# Reshaping a nanobody against dephospho-CoA kinase

Our target was a bacterial dephospho-CoA kinase: MPKIGLTGNFGMGKSTVLRLFRKLGAHTFDCDNIVRNLLKNPGIIQQLSRMLGEEILLRRRGKSMINKKRMAEIIFSHPAKRKAVEKIIHPAVVQQIEAAESELVRKNPCPLIVFEVPLLFEAGLENRFDTIITVFTTRERSSKRLLEKGFTPEEIKNRMRAQMPVYRKKELSDFVIDNSGDLRTTELQVRKIVAALSSC

Our starting binder was this nanobody: EVQLVESGGGLVQAGGSLRLSCAASGFTFGSDYVYWYRQAPGKEREWVAAINTGGSTYYADSVKGRFTISRDNSKNTVYLQMNSLKPEDTAVYYCNVVDVSLVPPNIQYWGQGTQVTVSS

Backbone model:
Amino acid sequence: MPKIGLTGNFGMGKSTVLRLFRKLGAHTFDCDNIVRNLLKNPGIIQQLSRMLGEEILLRRRGKSMINKKRMAEIIFSHPAKRKAVEKIIHPAVVQQIEAAESELVRKNPCPLIVFEVPLLFEAGLENRFDTIITVFTTRERSSKRLLEKGFTPEEIKNRMRAQMPVYRKKELSDFVIDNSGDLRTTELQVRKIVAALSSC
Amino acid sequence: EVQLVESGGGLVQAGGSLRLSCAASGFTFGSDYVYWYRQAPGKEREWVAAINTGGSTYYADSVKGRFTISRDNSKNTVYLQMNSLKPEDTAVYYCNVVDVSLVPPNIQYWGQGTQVTVSS
């Protein structure tokens, strides 16, 4: 069963491409979303606040939530705390993926599974996947999309600088999806990739 | 406190070589993506080279074959070996680290930069 990694830089429309894969029968995992949902788990919140202090908490409508930015700042500068958080988060992520994969294989011995991994190359994860797909669009289109979502120009610049240039990701990938056109054009590219990968 | 300190810059004639160092304190390289950027006067900062957590290296087309990025874990330092230098390589060179191990937003730090000047 091939493992497919889908990547692309900030604002390039990975979510649109993932929806198209799902429309065509693929199963998708958003690794960032898995972590985000784990950070909403009350047991995990309690464990993290005991280890890192209550300053990582936000109060909203009477609920305690993780201040992700504050937690990231603390764990980056404190190696022991970072390792302690990883010991909680990493096994929970793996367990969730493995459980979902087992269910899919029971129903279909050769499911098409796509993992969204925005920092695939940056994190050195390229040899964890049998196939790598990069989604890209023009800098103009990605910037416009992000401004409409409320990001400032400075935030966009900083996030783009924190990622490998997309032209390099395109060169290193097995497939590239150009999300610069209309949705139909993007869908035709996804259909070709699904056809190429559905030979199990 | 997290700090990145670049060193090894200077004045060199075209065709010469320099080795830049990026020494880290307040964290240990390993769970992060490290790259060199450069910025010439009046231009935008541009990506030069990178080394990922697995040790894979990547280069901008303008420096491929001339520059080599490497990591020395015993010294907690990342290097940029620059050979066959051209006047167009004149810039302030910055080391940047991005934490890719866990939780968005990905936090990053920059060094103060080191000047490289290539005379013709």

The site was mostly helical. On one side, the target offered Met71, Ile75 and Phe76, with Arg82 nearby. Elsewhere it presented Glu122, Glu126 and the stretch from Arg161 to Arg168, with backbone groups open to hydrogen bonding.

All structures and outcomes here were computed rather than measured, and real binding may differ. Numbering is sequential along each chain, with no antibody scheme.

## Proline in place of Val97

We began with proline in place of Val97 in CDR3, which was predicted to destabilize the complex. Valine had only grazed the target's Phe76, and the variant could not be placed reliably. Proline restricts the backbone and may have distorted the base of the loop. Valine stayed.

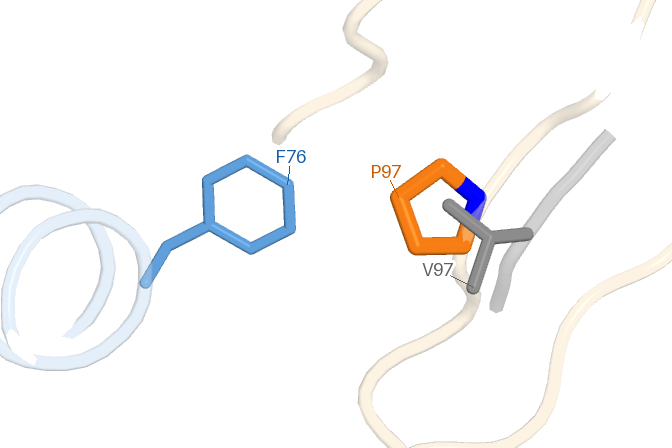
Proline in place of Val97 near the target's Phe76, with the old side chain gray, the new one orange and target residues blue. The close-ups each come from a single predicted structure, whose polar contacts are dashed; the text goes by what most predictions agree on, which may be fewer bonds.

## Valine in place of Leu102

Valine in place of Leu102, further along CDR3, made the nanobody much less likely to bind, by the model. Leucine had just reached the target's Val35, and no dependable arrangement emerged with valine. Perhaps the shorter side chain fell short of that hydrophobic surface. The substitution was dropped.

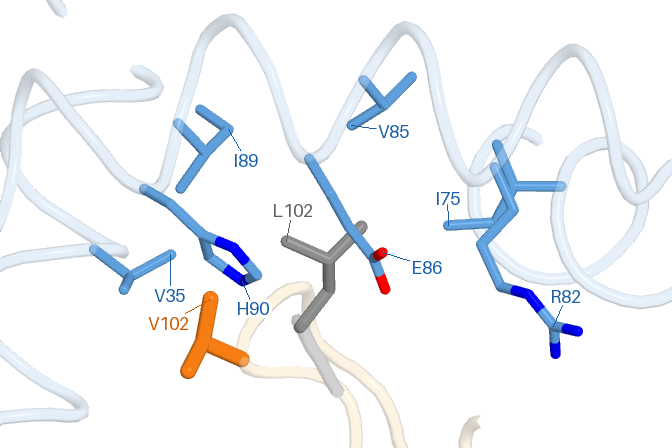
Valine in place of Leu102, with the target's Val35, Ile75 and Val85.

## Phenylalanine in place of Tyr109

Phenylalanine in place of Tyr109 in CDR3 was predicted to be neutral. Either ring rested against the target's Phe76, suggesting that the hydroxyl added little. The starting nanobody remained the best design so far.

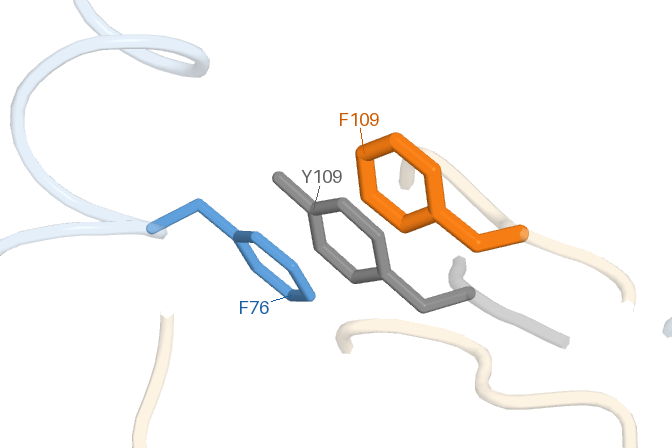
Phenylalanine in place of Tyr109, beside the target's Phe76.

## Phenylalanine in place of Leu102, glycine in place of Val103

Phenylalanine in place of Leu102, together with glycine in place of Val103, was predicted to boost binding. The new ring lay against the target's Val35, Met71 and Ile75, while glycine gave up valine's contact with Met71. Elsewhere, the binder's Asp32 gained a salt bridge to the target's Arg82, though its Tyr35 lost hydrogen bonds to the target backbone.

Fuller hydrophobic packing was a plausible explanation, but neither substitution was tested alone. Both were carried forward.

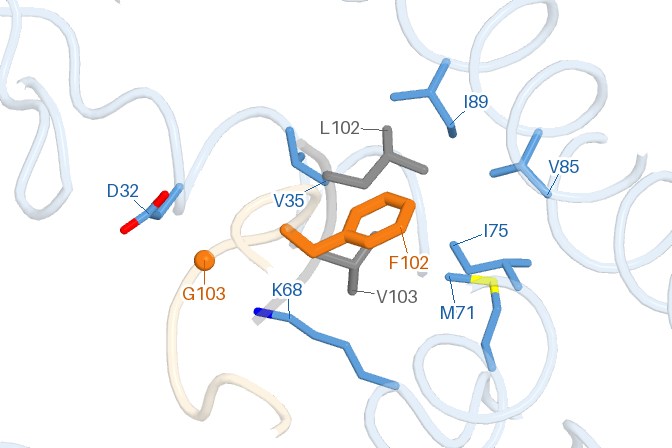
Phenylalanine in place of Leu102 and glycine in place of Val103, with the target's Val35, Lys68, Met71 and Ile75.

## Isoleucine in place of Phe27

In CDR1, isoleucine in place of Phe27 was predicted to be strongly deleterious. Phenylalanine had leaned on the target's Phe76, and the variant had no trustworthy placement. The ring may have supported both that contact and the loop's shape, and it was retained.

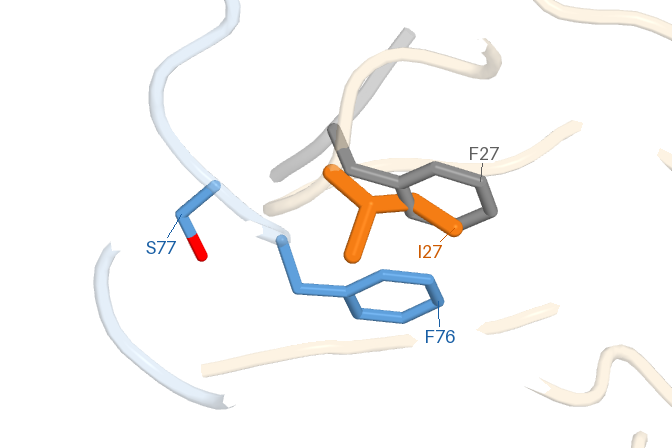
Isoleucine in place of Phe27, near the target's Phe76 and Ser77.

## Tyrosine in place of Ile107

With tyrosine in place of Ile107 in CDR3, the design was about as likely to bind, by the model. Isoleucine had touched the target's Ala72, Glu73 and Phe76. Tyrosine kept Ala72 and turned toward Lys69, hydrogen bonding to its backbone. This apparently even trade was not adopted.

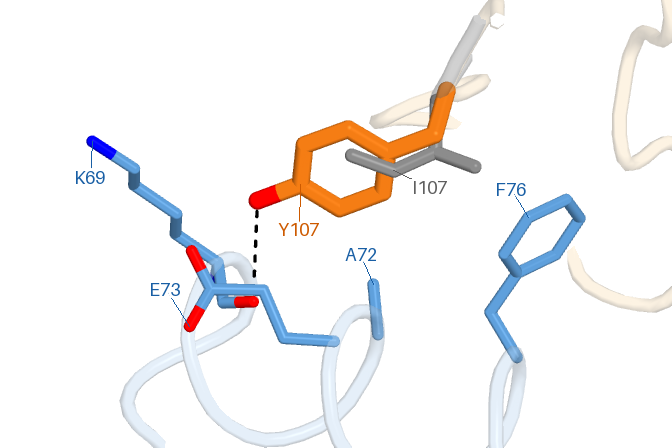
Tyrosine in place of Ile107, with the target's Lys69, Ala72, Glu73 and Phe76.

## Leucine in place of Tyr58, asparagine in place of Tyr59

In CDR2, leucine in place of Tyr58 and asparagine in place of Tyr59 were together predicted to diminish binding. Leucine still met the target's Met164 but lost the hydrogen bond to Glu126 and the contact with Leu172. Position 59 kept its backbone hydrogen bond to the target's Arg168. That pointed tentatively to position 58, although the salt bridge to the target's Arg82 also disappeared. Both tyrosines stayed.

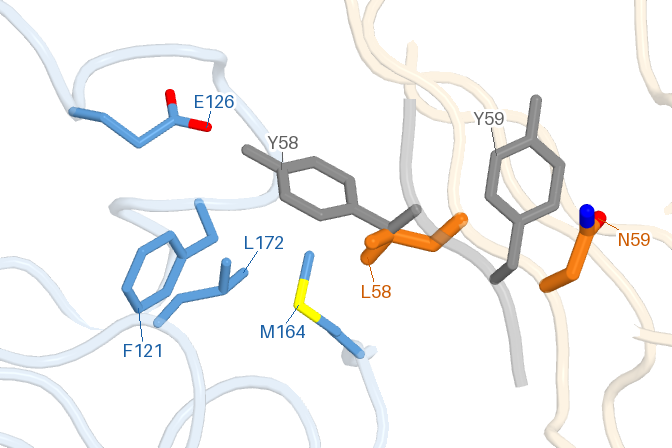
Leucine in place of Tyr58 and asparagine in place of Tyr59, with the target's Glu126, Met164 and Leu172.

## Tyrosine in place of Asp32

Tyrosine in place of the binder's Asp32, in CDR1, was predicted to stabilize the complex greatly. Aspartate had formed a salt bridge with the target's Arg82. Tyrosine hydrogen bonded to that arginine and laid its ring against both Arg82 and Phe76.

The arginine also found new partners in the binder, a salt bridge with Asp99 and a hydrogen bond with Ser101. The likely advantage was added packing with the charge still satisfied, despite some lost CDR3 contacts. This became the best design so far.

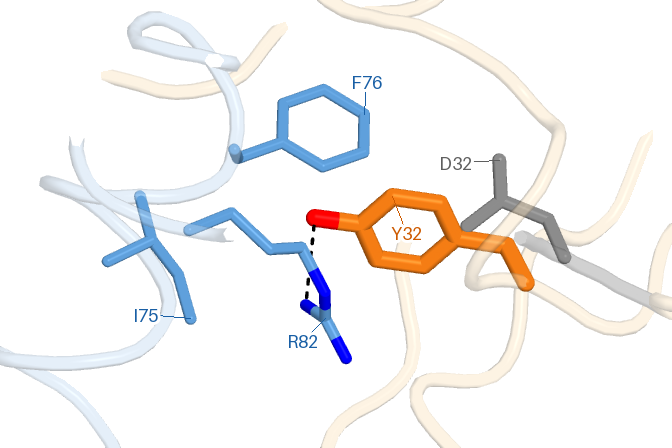
Tyrosine in place of the binder's Asp32, with the target's Ile75, Phe76 and Arg82.

## Isoleucine in place of Tyr33, valine in place of Ile107

Pairing isoleucine in place of Tyr33 with valine in place of Ile107 was predicted to be beneficial. In CDR1, isoleucine preserved the contacts with the target's Glu122 and Met164. In CDR3, valine kept the target's Ala72 but let go of Lys69.

The binder's Tyr35 also traded a hydrogen bond to the target backbone at Arg161 for one at Ala162, and gained packing there. A smaller neighbor may have let it settle, though the credit could not be divided. Both substitutions were kept.

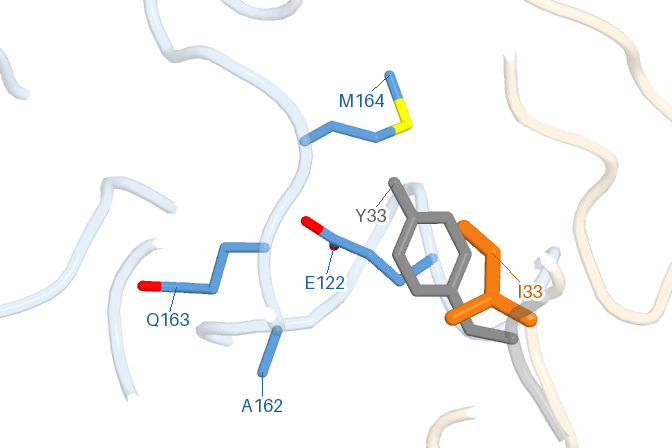
Isoleucine in place of Tyr33, with the target's Glu122, Ala162, Gln163 and Met164.

## Isoleucine in place of Thr53

Isoleucine in place of Thr53 in CDR2 was predicted to leave binding essentially unchanged. Both residues touched the target's Ala123, but only threonine hydrogen bonded to its backbone. Extra nonpolar surface may have offset that loss. Threonine remained.

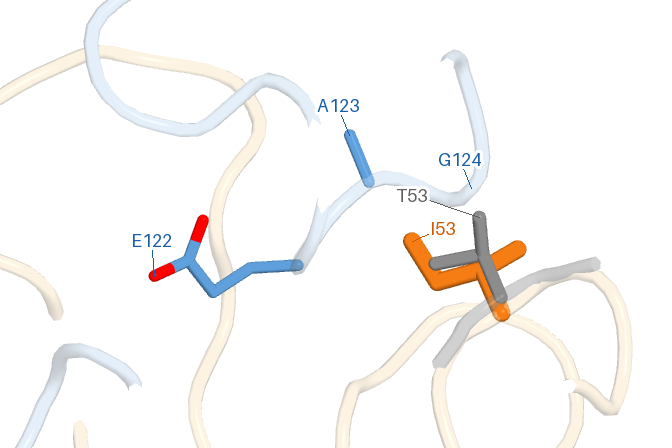
Isoleucine in place of Thr53, beside the target's Glu122, Ala123 and Gly124.

## Glutamate in place of Ala50, alanine in place of Gly54

Glutamate in place of Ala50, with alanine in place of Gly54, was predicted to destabilize the complex severely. These CDR2 positions went from skimming the target's Met164 and Gly124, respectively, to resting against them. However, the binder's Ile33 and Tyr35 lost their packing against Met164. Glutamate may have crowded them while burying a charge beside a nonpolar side chain. Neither substitution was kept.

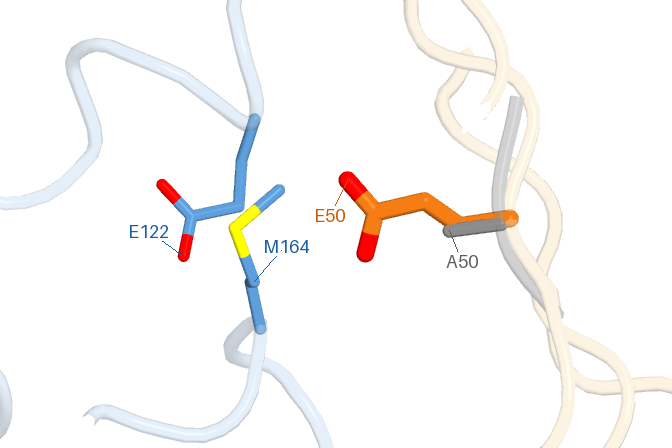
Glutamate in place of Ala50, with the target's Glu122 and Met164.

## Isoleucine in place of Thr53, glycine in place of Pro104

Isoleucine in place of Thr53 returned alongside glycine in place of Pro104, and the pair was predicted to be neutral. Position 53 again lost its hydrogen bond. In CDR3, glycine gave up proline's contact with the target's Asp32 and its backbone hydrogen bond to Lys68. Those contacts seemed dispensable, but the best design so far stood.

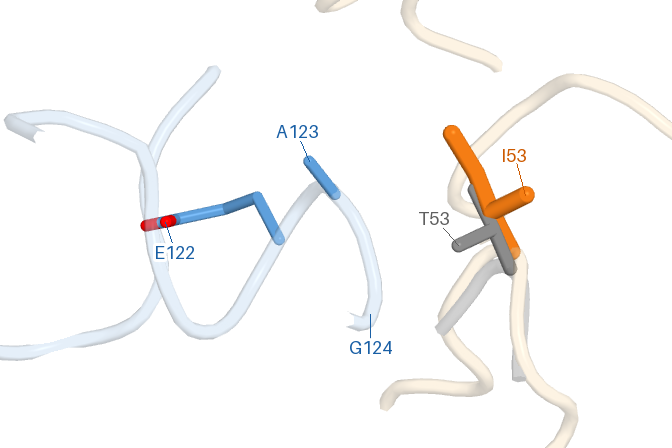
Isoleucine in place of Thr53, near the target's Glu122, Ala123 and Gly124.

## Isoleucine in place of Ser31, arginine in place of Ser56

A design with isoleucine in place of Ser31 and arginine in place of Ser56 was less likely to bind, by the model. Position 31 in CDR1 still touched the target's Arg82, while position 56 in CDR2 exchanged a hydrogen bond to the target's Glu126 for a salt bridge. These contacts did not explain the decline. Both serines stayed.

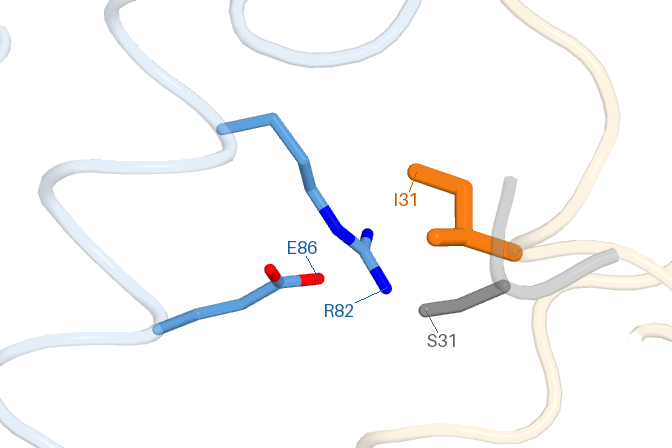
Isoleucine in place of Ser31, with the target's Arg82 and Glu86.

## Leucine in place of Tyr58, isoleucine in place of Tyr109

Leucine in place of Tyr58, combined with isoleucine in place of Tyr109, was predicted to diminish binding sharply. Tyr58 had engaged the target's Glu126, Met164, Arg168 and Leu172, and Tyr109 its Phe76. The variant's placement was too uncertain to interpret, but removing rings from separate parts of the interface probably cost too much packing. The pair was discarded.

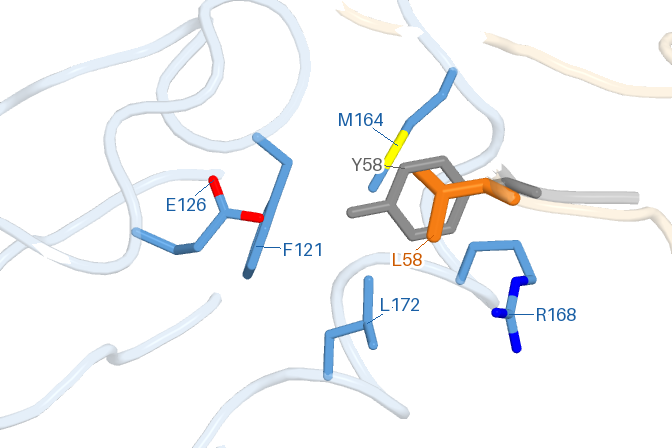
Leucine in place of Tyr58, with the target's Glu126, Met164, Arg168 and Leu172.

## Phenylalanine in place of Tyr32, glutamate in place of Tyr59

Phenylalanine in place of Tyr32, with glutamate in place of Tyr59, was predicted neither to stabilize nor to destabilize the complex. Phenylalanine lost the hydrogen bond to the target's Arg82 but still lay against it and Phe76, suggesting that the ring mattered more than the hydroxyl. Glutamate kept the backbone hydrogen bond to the target's Arg168. Neither was carried forward.

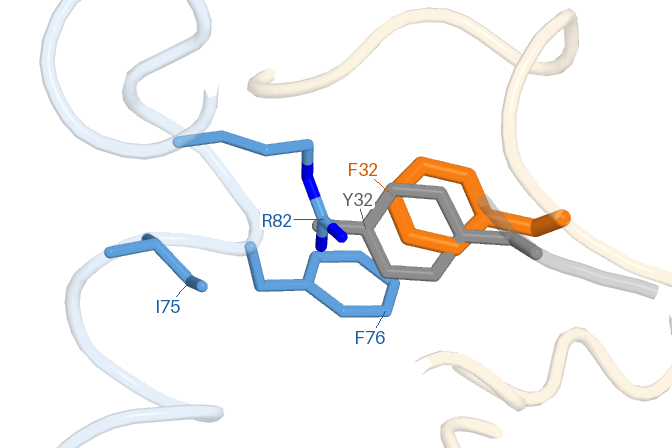
Phenylalanine in place of Tyr32, with the target's Ile75, Phe76 and Arg82.

## The overall best design and what the predictions favored

The overall best design carried Tyr32, Ile33, Phe102, Gly103 and Val107: EVQLVESGGGLVQAGGSLRLSCAASGFTFGSYIVYWYRQAPGKEREWVAAINTGGSTYYADSVKGRFTISRDNSKNTVYLQMNSLKPEDTAVYYCNVVDVSFGPPNVQYWGQGTQVTVSS

By the model, it was far more likely to bind than the starting nanobody, and its interface was predicted with confidence.

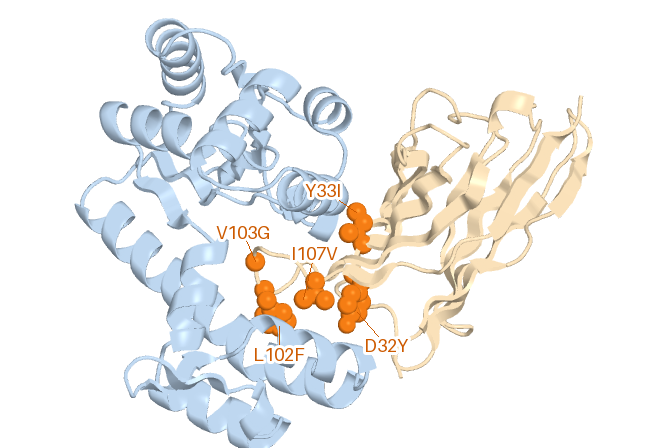
The whole final complex, with the target pale blue, the binder pale orange and side chains that differ from the start as orange spheres.

So what did this target want? The predictions favored aromatic rings at binder positions 27, 32 and 109 around the target's Phe76, with the binder's Asp99 and Ser101 attending to nearby Arg82. They favored a large hydrophobic residue at 102, tested alongside glycine at 103, against the target's Met71 and Ile75. Across the site, they favored tyrosine at 58, spanning the target's Glu126 and Met164, while the binder's Tyr35 and Tyr37 held the target backbone. Compact aliphatic residues suited 33 and 107 as a pair, and positions 53, 59 and 104 appeared more forgiving.

The predictions argued against proline at 97, a shorter side chain at 102 and aliphatic replacements for the rings at 27, 58 and 109, the last two judged only in pairs. Paired substitutions also cautioned against added charge and bulk at 50 and 54, and against enlarging the serines at 31 and 56, even when a new salt bridge appeared.